User: The target is the bacterial molybdopterin synthase sulfur carrier subunit. How does this 82-residue minibinder sit on it?

Target: MITVHIKLFALGRELIGTGELDWNCPEGTTVETLLKQLKNEYPRFAELTSFLTAVNMEYVEPNTALKDGDEVAIIPPVSGG

Starting design: SEERRRLEERERRLEKHIEQLKDMRKFMKSMLEKQQRKMAAGPSEEIREKIRFIRAIIRRLDEALDEVRRQLEEVRRRLRAL

A model of the two together, with the target as the first chain:
């Protein structure tokens, strides 16, 4: 098992109910799999239909494997109101 | 009054929205700084494209902040007039 630190902004923060969330997952979990797990736990997260994902401040491919202690940021589209 | 209550709720939502945009902007600026350091250490077109992309997002955040701030000023003006 590994623990990653999920960082949420704007609509993502509202849908999950927090700006930060620790997530336990098996070794070898990818960004894509993490996002599926998040949608399963927080069904309203599926309302965020578009976003970018960064791991440790780097944009990554969905099949990127996560490591223990990684910071995963979910960056929604910018809205001016 | 109901109008006052509605305006006060909108004011709170706009203030929260500004803080959310500022948080995202700060994070995006950190990502930009990381790419700029990588570019200085080893220039590449891939890194240059990432920098352009991040700058475009920051530009959109600045534009959104300006717009939400204008809306907040309007709401505050209307509250003062009640």

Reply: Every structure and binding verdict here is computed, not measured. The binder's first helix makes most of the contacts. Its M24, F27, M28 and M31 cover a largely nonpolar patch that includes target F9, M57, Y59 and I75. On one side, binder Q20 and D23 engage target E14 and R13; on the other, binder K34 and K38 pair with target E58. The second helix rests F53 on target L52 and Y59, and L61 on target V78.

User: Is K16→Q + L61→I a gain or a loss for binding?

Reply: Seemingly neither; the prediction is a wash. Binder K16 only grazes target E14, so little is lost when glutamine makes no lasting contact. Isoleucine, as nonpolar as leucine, still rests on target V78. The starting design remains the parent sequence.

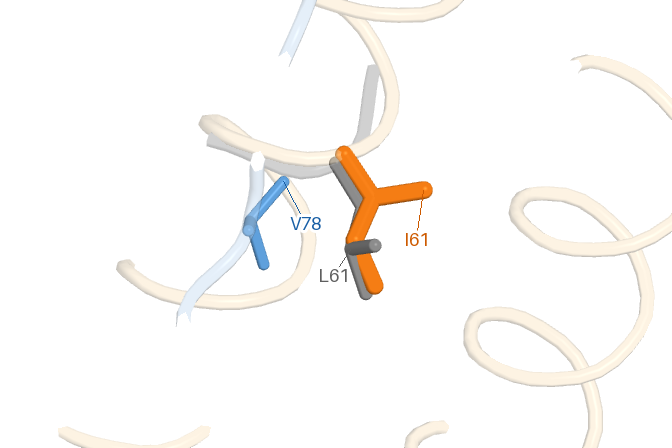
L61→I beside target V78, with the old side chain gray, the new one orange and target residues blue. Here and below, any dashes link polar atoms that lie close in one sampled model; the discussion ignores those that don't recur across predictions.

User: Briefly: D23→E + L61→F and binding?

Reply: A predicted improvement. The longer E23 keeps the packing on target F9 and the salt bridge to R13, while the larger F61 stays on target V78. Binder M24 gains target A10 and I75, and binder M31 reaches target E58, though binder H17 and Q35 lose hydrogen bonds. The helices may settle more snugly, but neither mutation can be credited alone. Both enter the parent sequence.

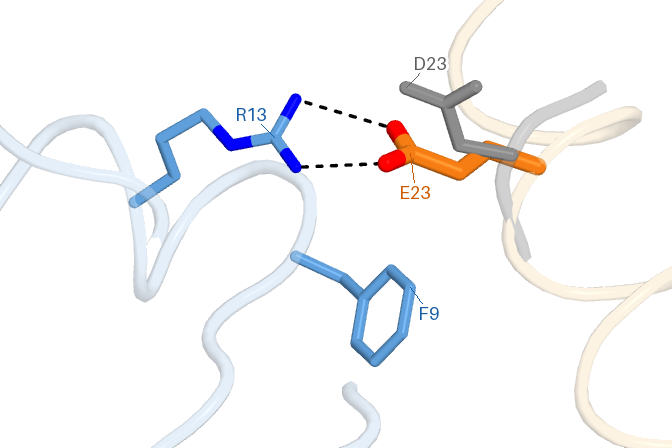
D23→E with target F9 and R13.

User: Does I47→P damage the interface?

Reply: No, binding is expected to hold. Neither residue makes lasting contact with the target. Proline can disrupt a helix, but this position lies near the start of the second one, where it is probably easier to accommodate. The mutation is not kept.

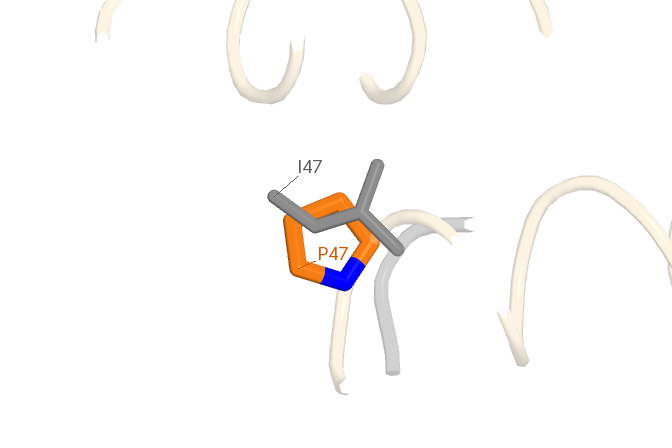
I47→P, with no target residue near enough to draw.

User: Is the K16→L + F61→Y design a better binder than the parent sequence?

Reply: No, it is predicted to be poorer. In the parent sequence, binder K16 now forms a salt bridge with target E14, which leucine cannot. Y61 still lies against target V78, but brings a hydroxyl to a nonpolar contact. Binder M24 also loses target I75, while binder Q35 regains its hydrogen bond to target E58. Either mutation could be responsible, and both are dropped.

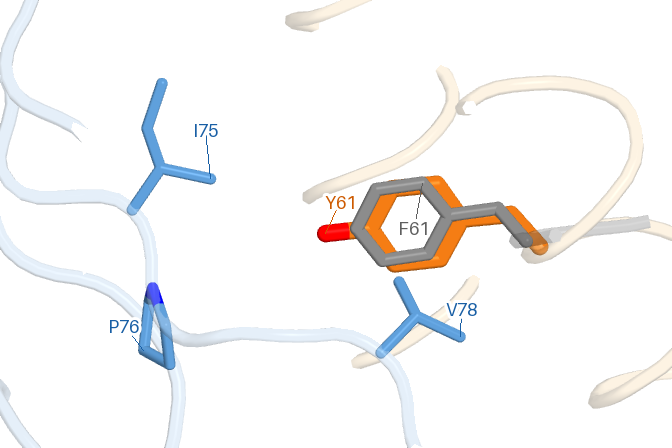
F61→Y with target I75, P76 and V78.

User: Gain or loss for K34→E + I57→L?

Reply: A loss, as modelled. Binder K34 hydrogen-bonds to the backbone of target N56, lies along M57 and E58, and forms a salt bridge with E58. Glutamate loses all of this and puts a negative charge near an acidic residue. Binder position 57 only skims the target either way, so the charge reversal is the likelier cause. Neither is kept.

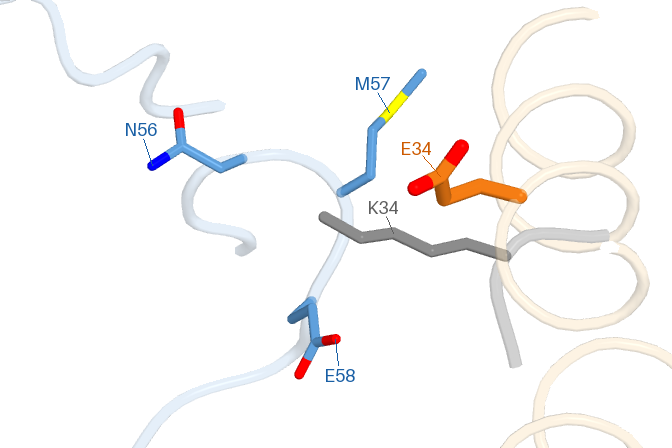
K34→E with target N56, M57 and E58.

User: And I57→V alone, in brief?

Reply: No real effect is predicted. Binder I57 brushes target L52 and Y59, while the smaller valine settles against L52. That modest shift brings no clear benefit, so isoleucine stays.

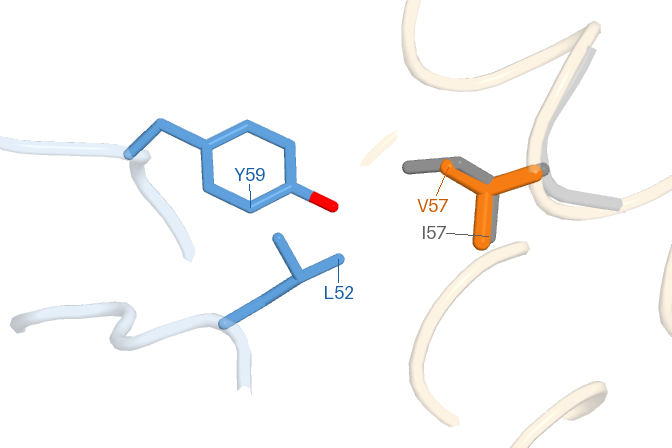
I57→V with target L52 and Y59.

User: Does E23→D + Q35→N harm the interface?

Reply: Yes, modelled binding suffers. Each side chain shortens by one carbon. D23 still meets target F9 and R13, and N35 grazes target M57 and E58, where glutamine grazed E58. The contacts do not explain the decline. The parent sequence is unchanged.

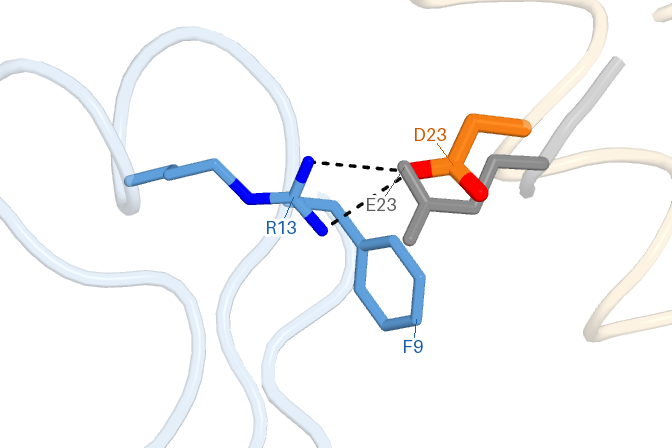
E23→D with target F9 and R13.

User: Does F27→Y + S30→G make a better binder than the parent sequence?

Reply: Yes, it is the better binder by prediction. Y27 preserves the ring's packing on target F9, M57, A73 and I75, and its hydroxyl adds a hydrogen bond to target E71. G30 gives up most of serine's contact with target M57. The new bond is a plausible explanation, although the pairing leaves that unproven. Both mutations carry forward.

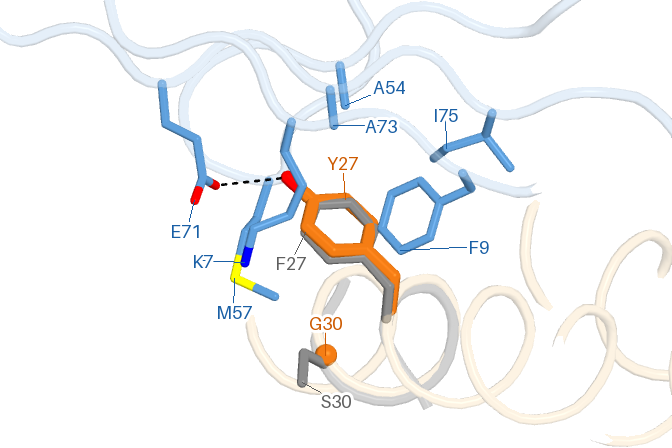
F27→Y + S30→G with target F9, M57, E71, A73 and I75.

User: Is M24→R a gain or a loss?

Reply: A computed gain. Arginine keeps methionine's packing on target F9, A10, I75 and P76, and adds hydrogen bonds to the backbone of target P76 and P77. Its long stem apparently serves the nonpolar surface while its charged tip reaches the loop's carbonyls. Binder R60 loses target V78, but the design still comes out ahead, and R24 joins the parent sequence.

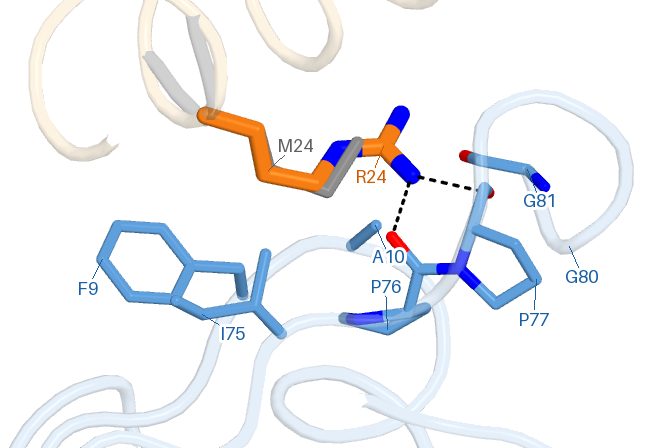
M24→R with target F9, A10, I75, P76 and P77.

User: Briefly, what does Q20→L do to binding?

Reply: Next to nothing, in the prediction. Binder Q20 sits on target A10 and hydrogen-bonds to E14, whereas leucine just brushes target A10 and R13. Binder K16 also loses its salt bridge. New packing by binder L21 on target V78 and binder M28 on target L52 may compensate. Q20 stays.

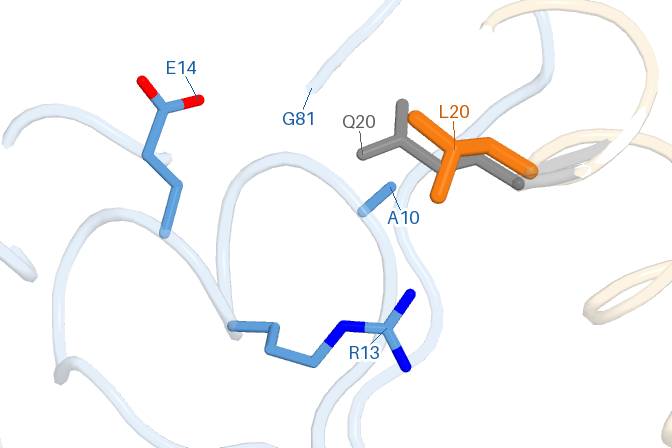
Q20→L with target A10, R13 and E14.

User: Does R24→Y + Q35→E damage the interface?

Reply: Yes, predicted binding suffers badly. The design has no reliable docked position, so its contacts cannot be read. A rigid tyrosine may not fit where flexible methionine and arginine do, and it is unlikely to reproduce arginine's backbone bonds. E35 could also repel target E58. Both mutations are discarded.

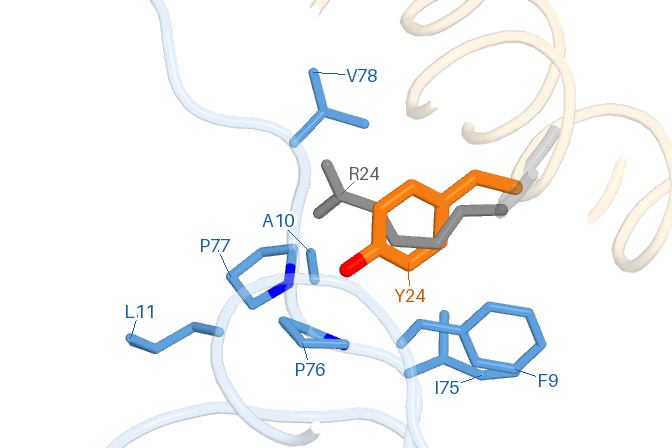
R24→Y with target F9, A10, I75, P76 and P77.

User: Is the I57→S design better than the parent sequence?

Reply: No, they are predicted to be on par. Serine gives up isoleucine's faint contact with target L52 and Y59, while binder M28 picks up target L52. As with valine, this suggests that binder position 57 contributes little here. The mutation is not adopted.

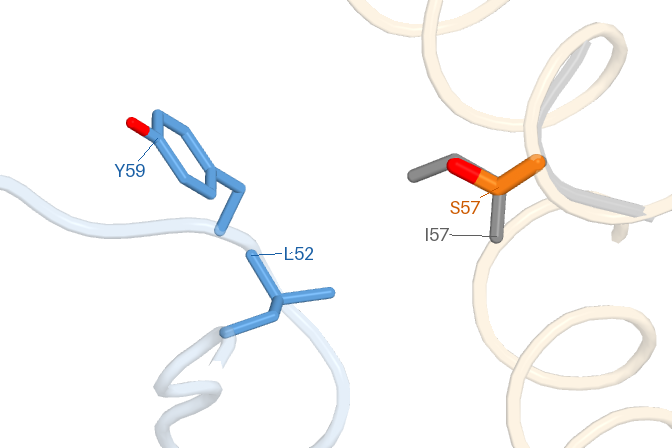
I57→S with target L52 and Y59.

User: Would you call K34→R + F61→Y a gain or a loss?

Reply: A predicted loss. R34 reproduces lysine's contacts with target N56, M57 and E58, and Y61 stays on target V78. Binder M28 shifts from target I75 to L52, which binder M31 loses. These contacts offer no clear cause. Y61 appears in two poorer designs, which makes it suspect, but it never appears alone. Neither mutation is kept.

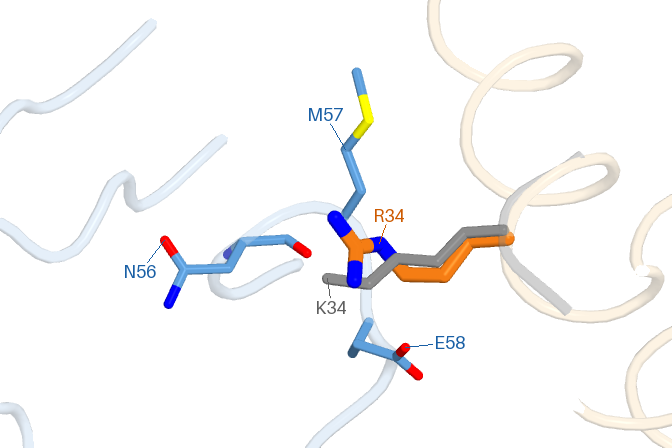
K34→R with target N56, M57 and E58.

User: In short, M28→N + E67→R and binding?

Reply: Modelled binding improves. At binder position 28, packing on target I75 gives way to a hydrogen bond with target Y59. R67 just reaches target V78, where glutamate had no lasting contact. Binder L21 gains target V78, and binder F53 and I57 gain target L52 and Y59 respectively, though binder M31 loses target L52 and A54. The new bond and the repacking may both help, but the mutations' shares cannot be separated. Both go into the parent sequence.

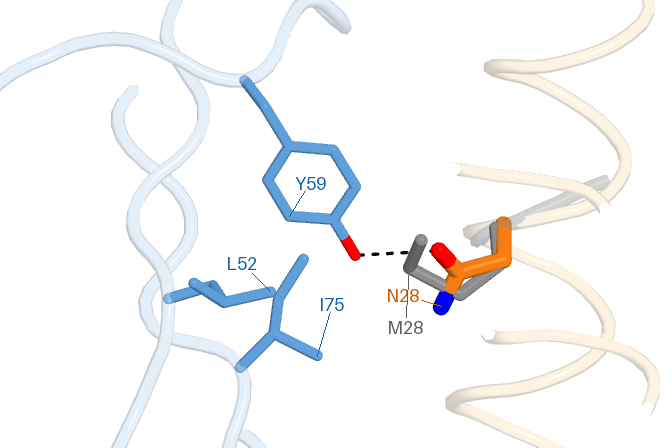
M28→N with target L52, Y59 and I75.

User: Does H17→L + M31→E hurt the interface?

Reply: Yes, severely, according to the prediction, which finds no trustworthy binding arrangement. Binder H17 only brushes target G81 in the parent sequence, but binder M31 lies against target M57 and Y59. Putting a negative charge on that nonpolar surface, near target E58, is the likelier problem. Both are dropped.

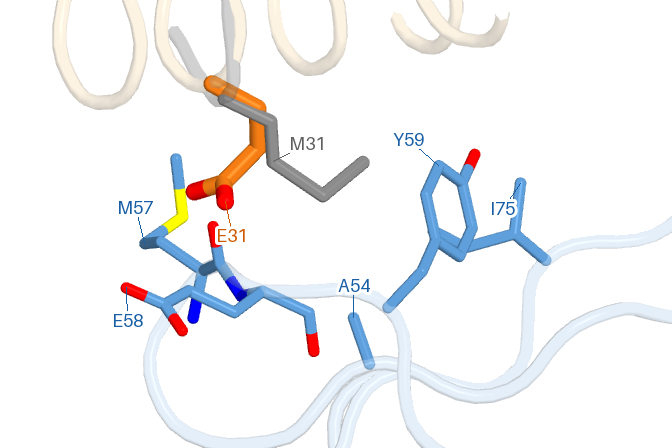
M31→E, overlaid on the parent sequence's pose, with target M57, E58 and Y59.

User: Is M31→Y + I57→M a better binder than the parent sequence?

Reply: No, it is predicted to be far poorer. Y31 contacts target M57 and Y59 and adds E58, while methionine at binder position 57 leaves target Y59 and only skims L52. Binder Y27 gains target A54 but loses its hydrogen bond to E71. Binder F53 loses target Y59, and binder A64 loses target V78. The bulky ring may displace its neighbours, though the other mutation could contribute. Neither is kept.

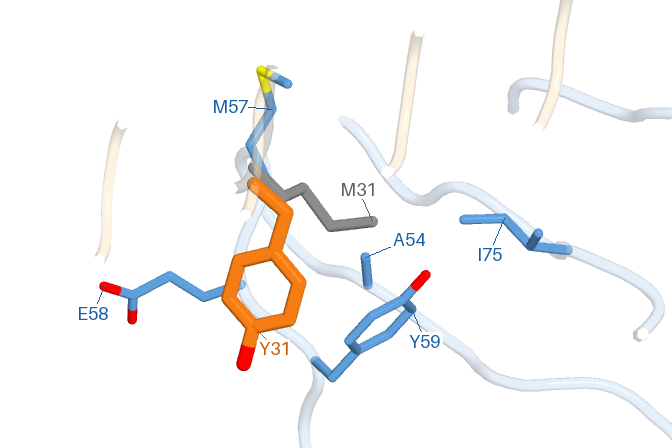
M31→Y with target A54, M57, E58, Y59 and I75.

User: Which design is best overall, and what does this target want?

Reply: The best carries D23→E + M24→R + F27→Y + M28→N + S30→G + L61→F + E67→R. It is predicted to bind far better than the starting design, with a confidently modelled interface.

Final design: SEERRRLEERERRLEKHIEQLKERRKYNKGMLEKQQRKMAAGPSEEIREKIRFIRAIIRRFDEALDRVRRQLEEVRRRLRAL

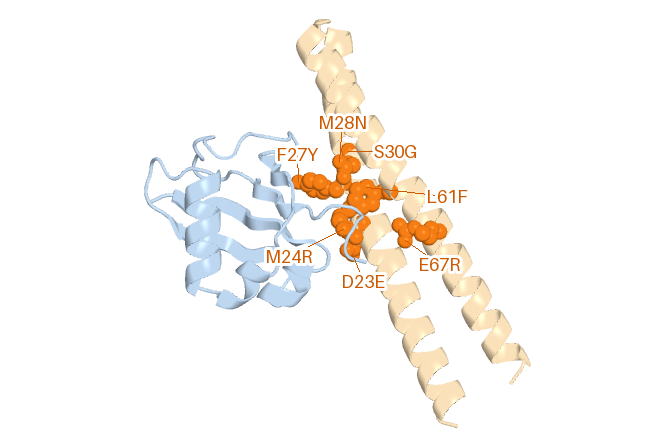
The final complex, with the target pale blue, the binder pale orange and side chains that differ from the start as orange spheres.

The predictions favor nonpolar packing combined with well-placed polar tips. Binder R24 covers target F9 and I75 while bonding to the backbone of P76 and P77, the one gain isolated to a single mutation. Binder Y27 covers the same patch and reaches target E71. Beside them, the favored design has a small polar N28 and a flexible, nonpolar M31 against target Y59.

At the edges, the predictions favor complementary charges: binder E23 for target R13, binder K16 for target E14, and binder K34 and K38 for target E58. The second helix supplies aromatic support, with F53 on target L52 and Y59, and F61 on target V78. Binder positions 20, 47 and 57 tolerate some change.

The predictions argue against acidic residues at binder positions 31, 34 and 35, near target E58, and against tyrosine at 24, 31 or 61, although each of those warnings comes from designs with paired mutations.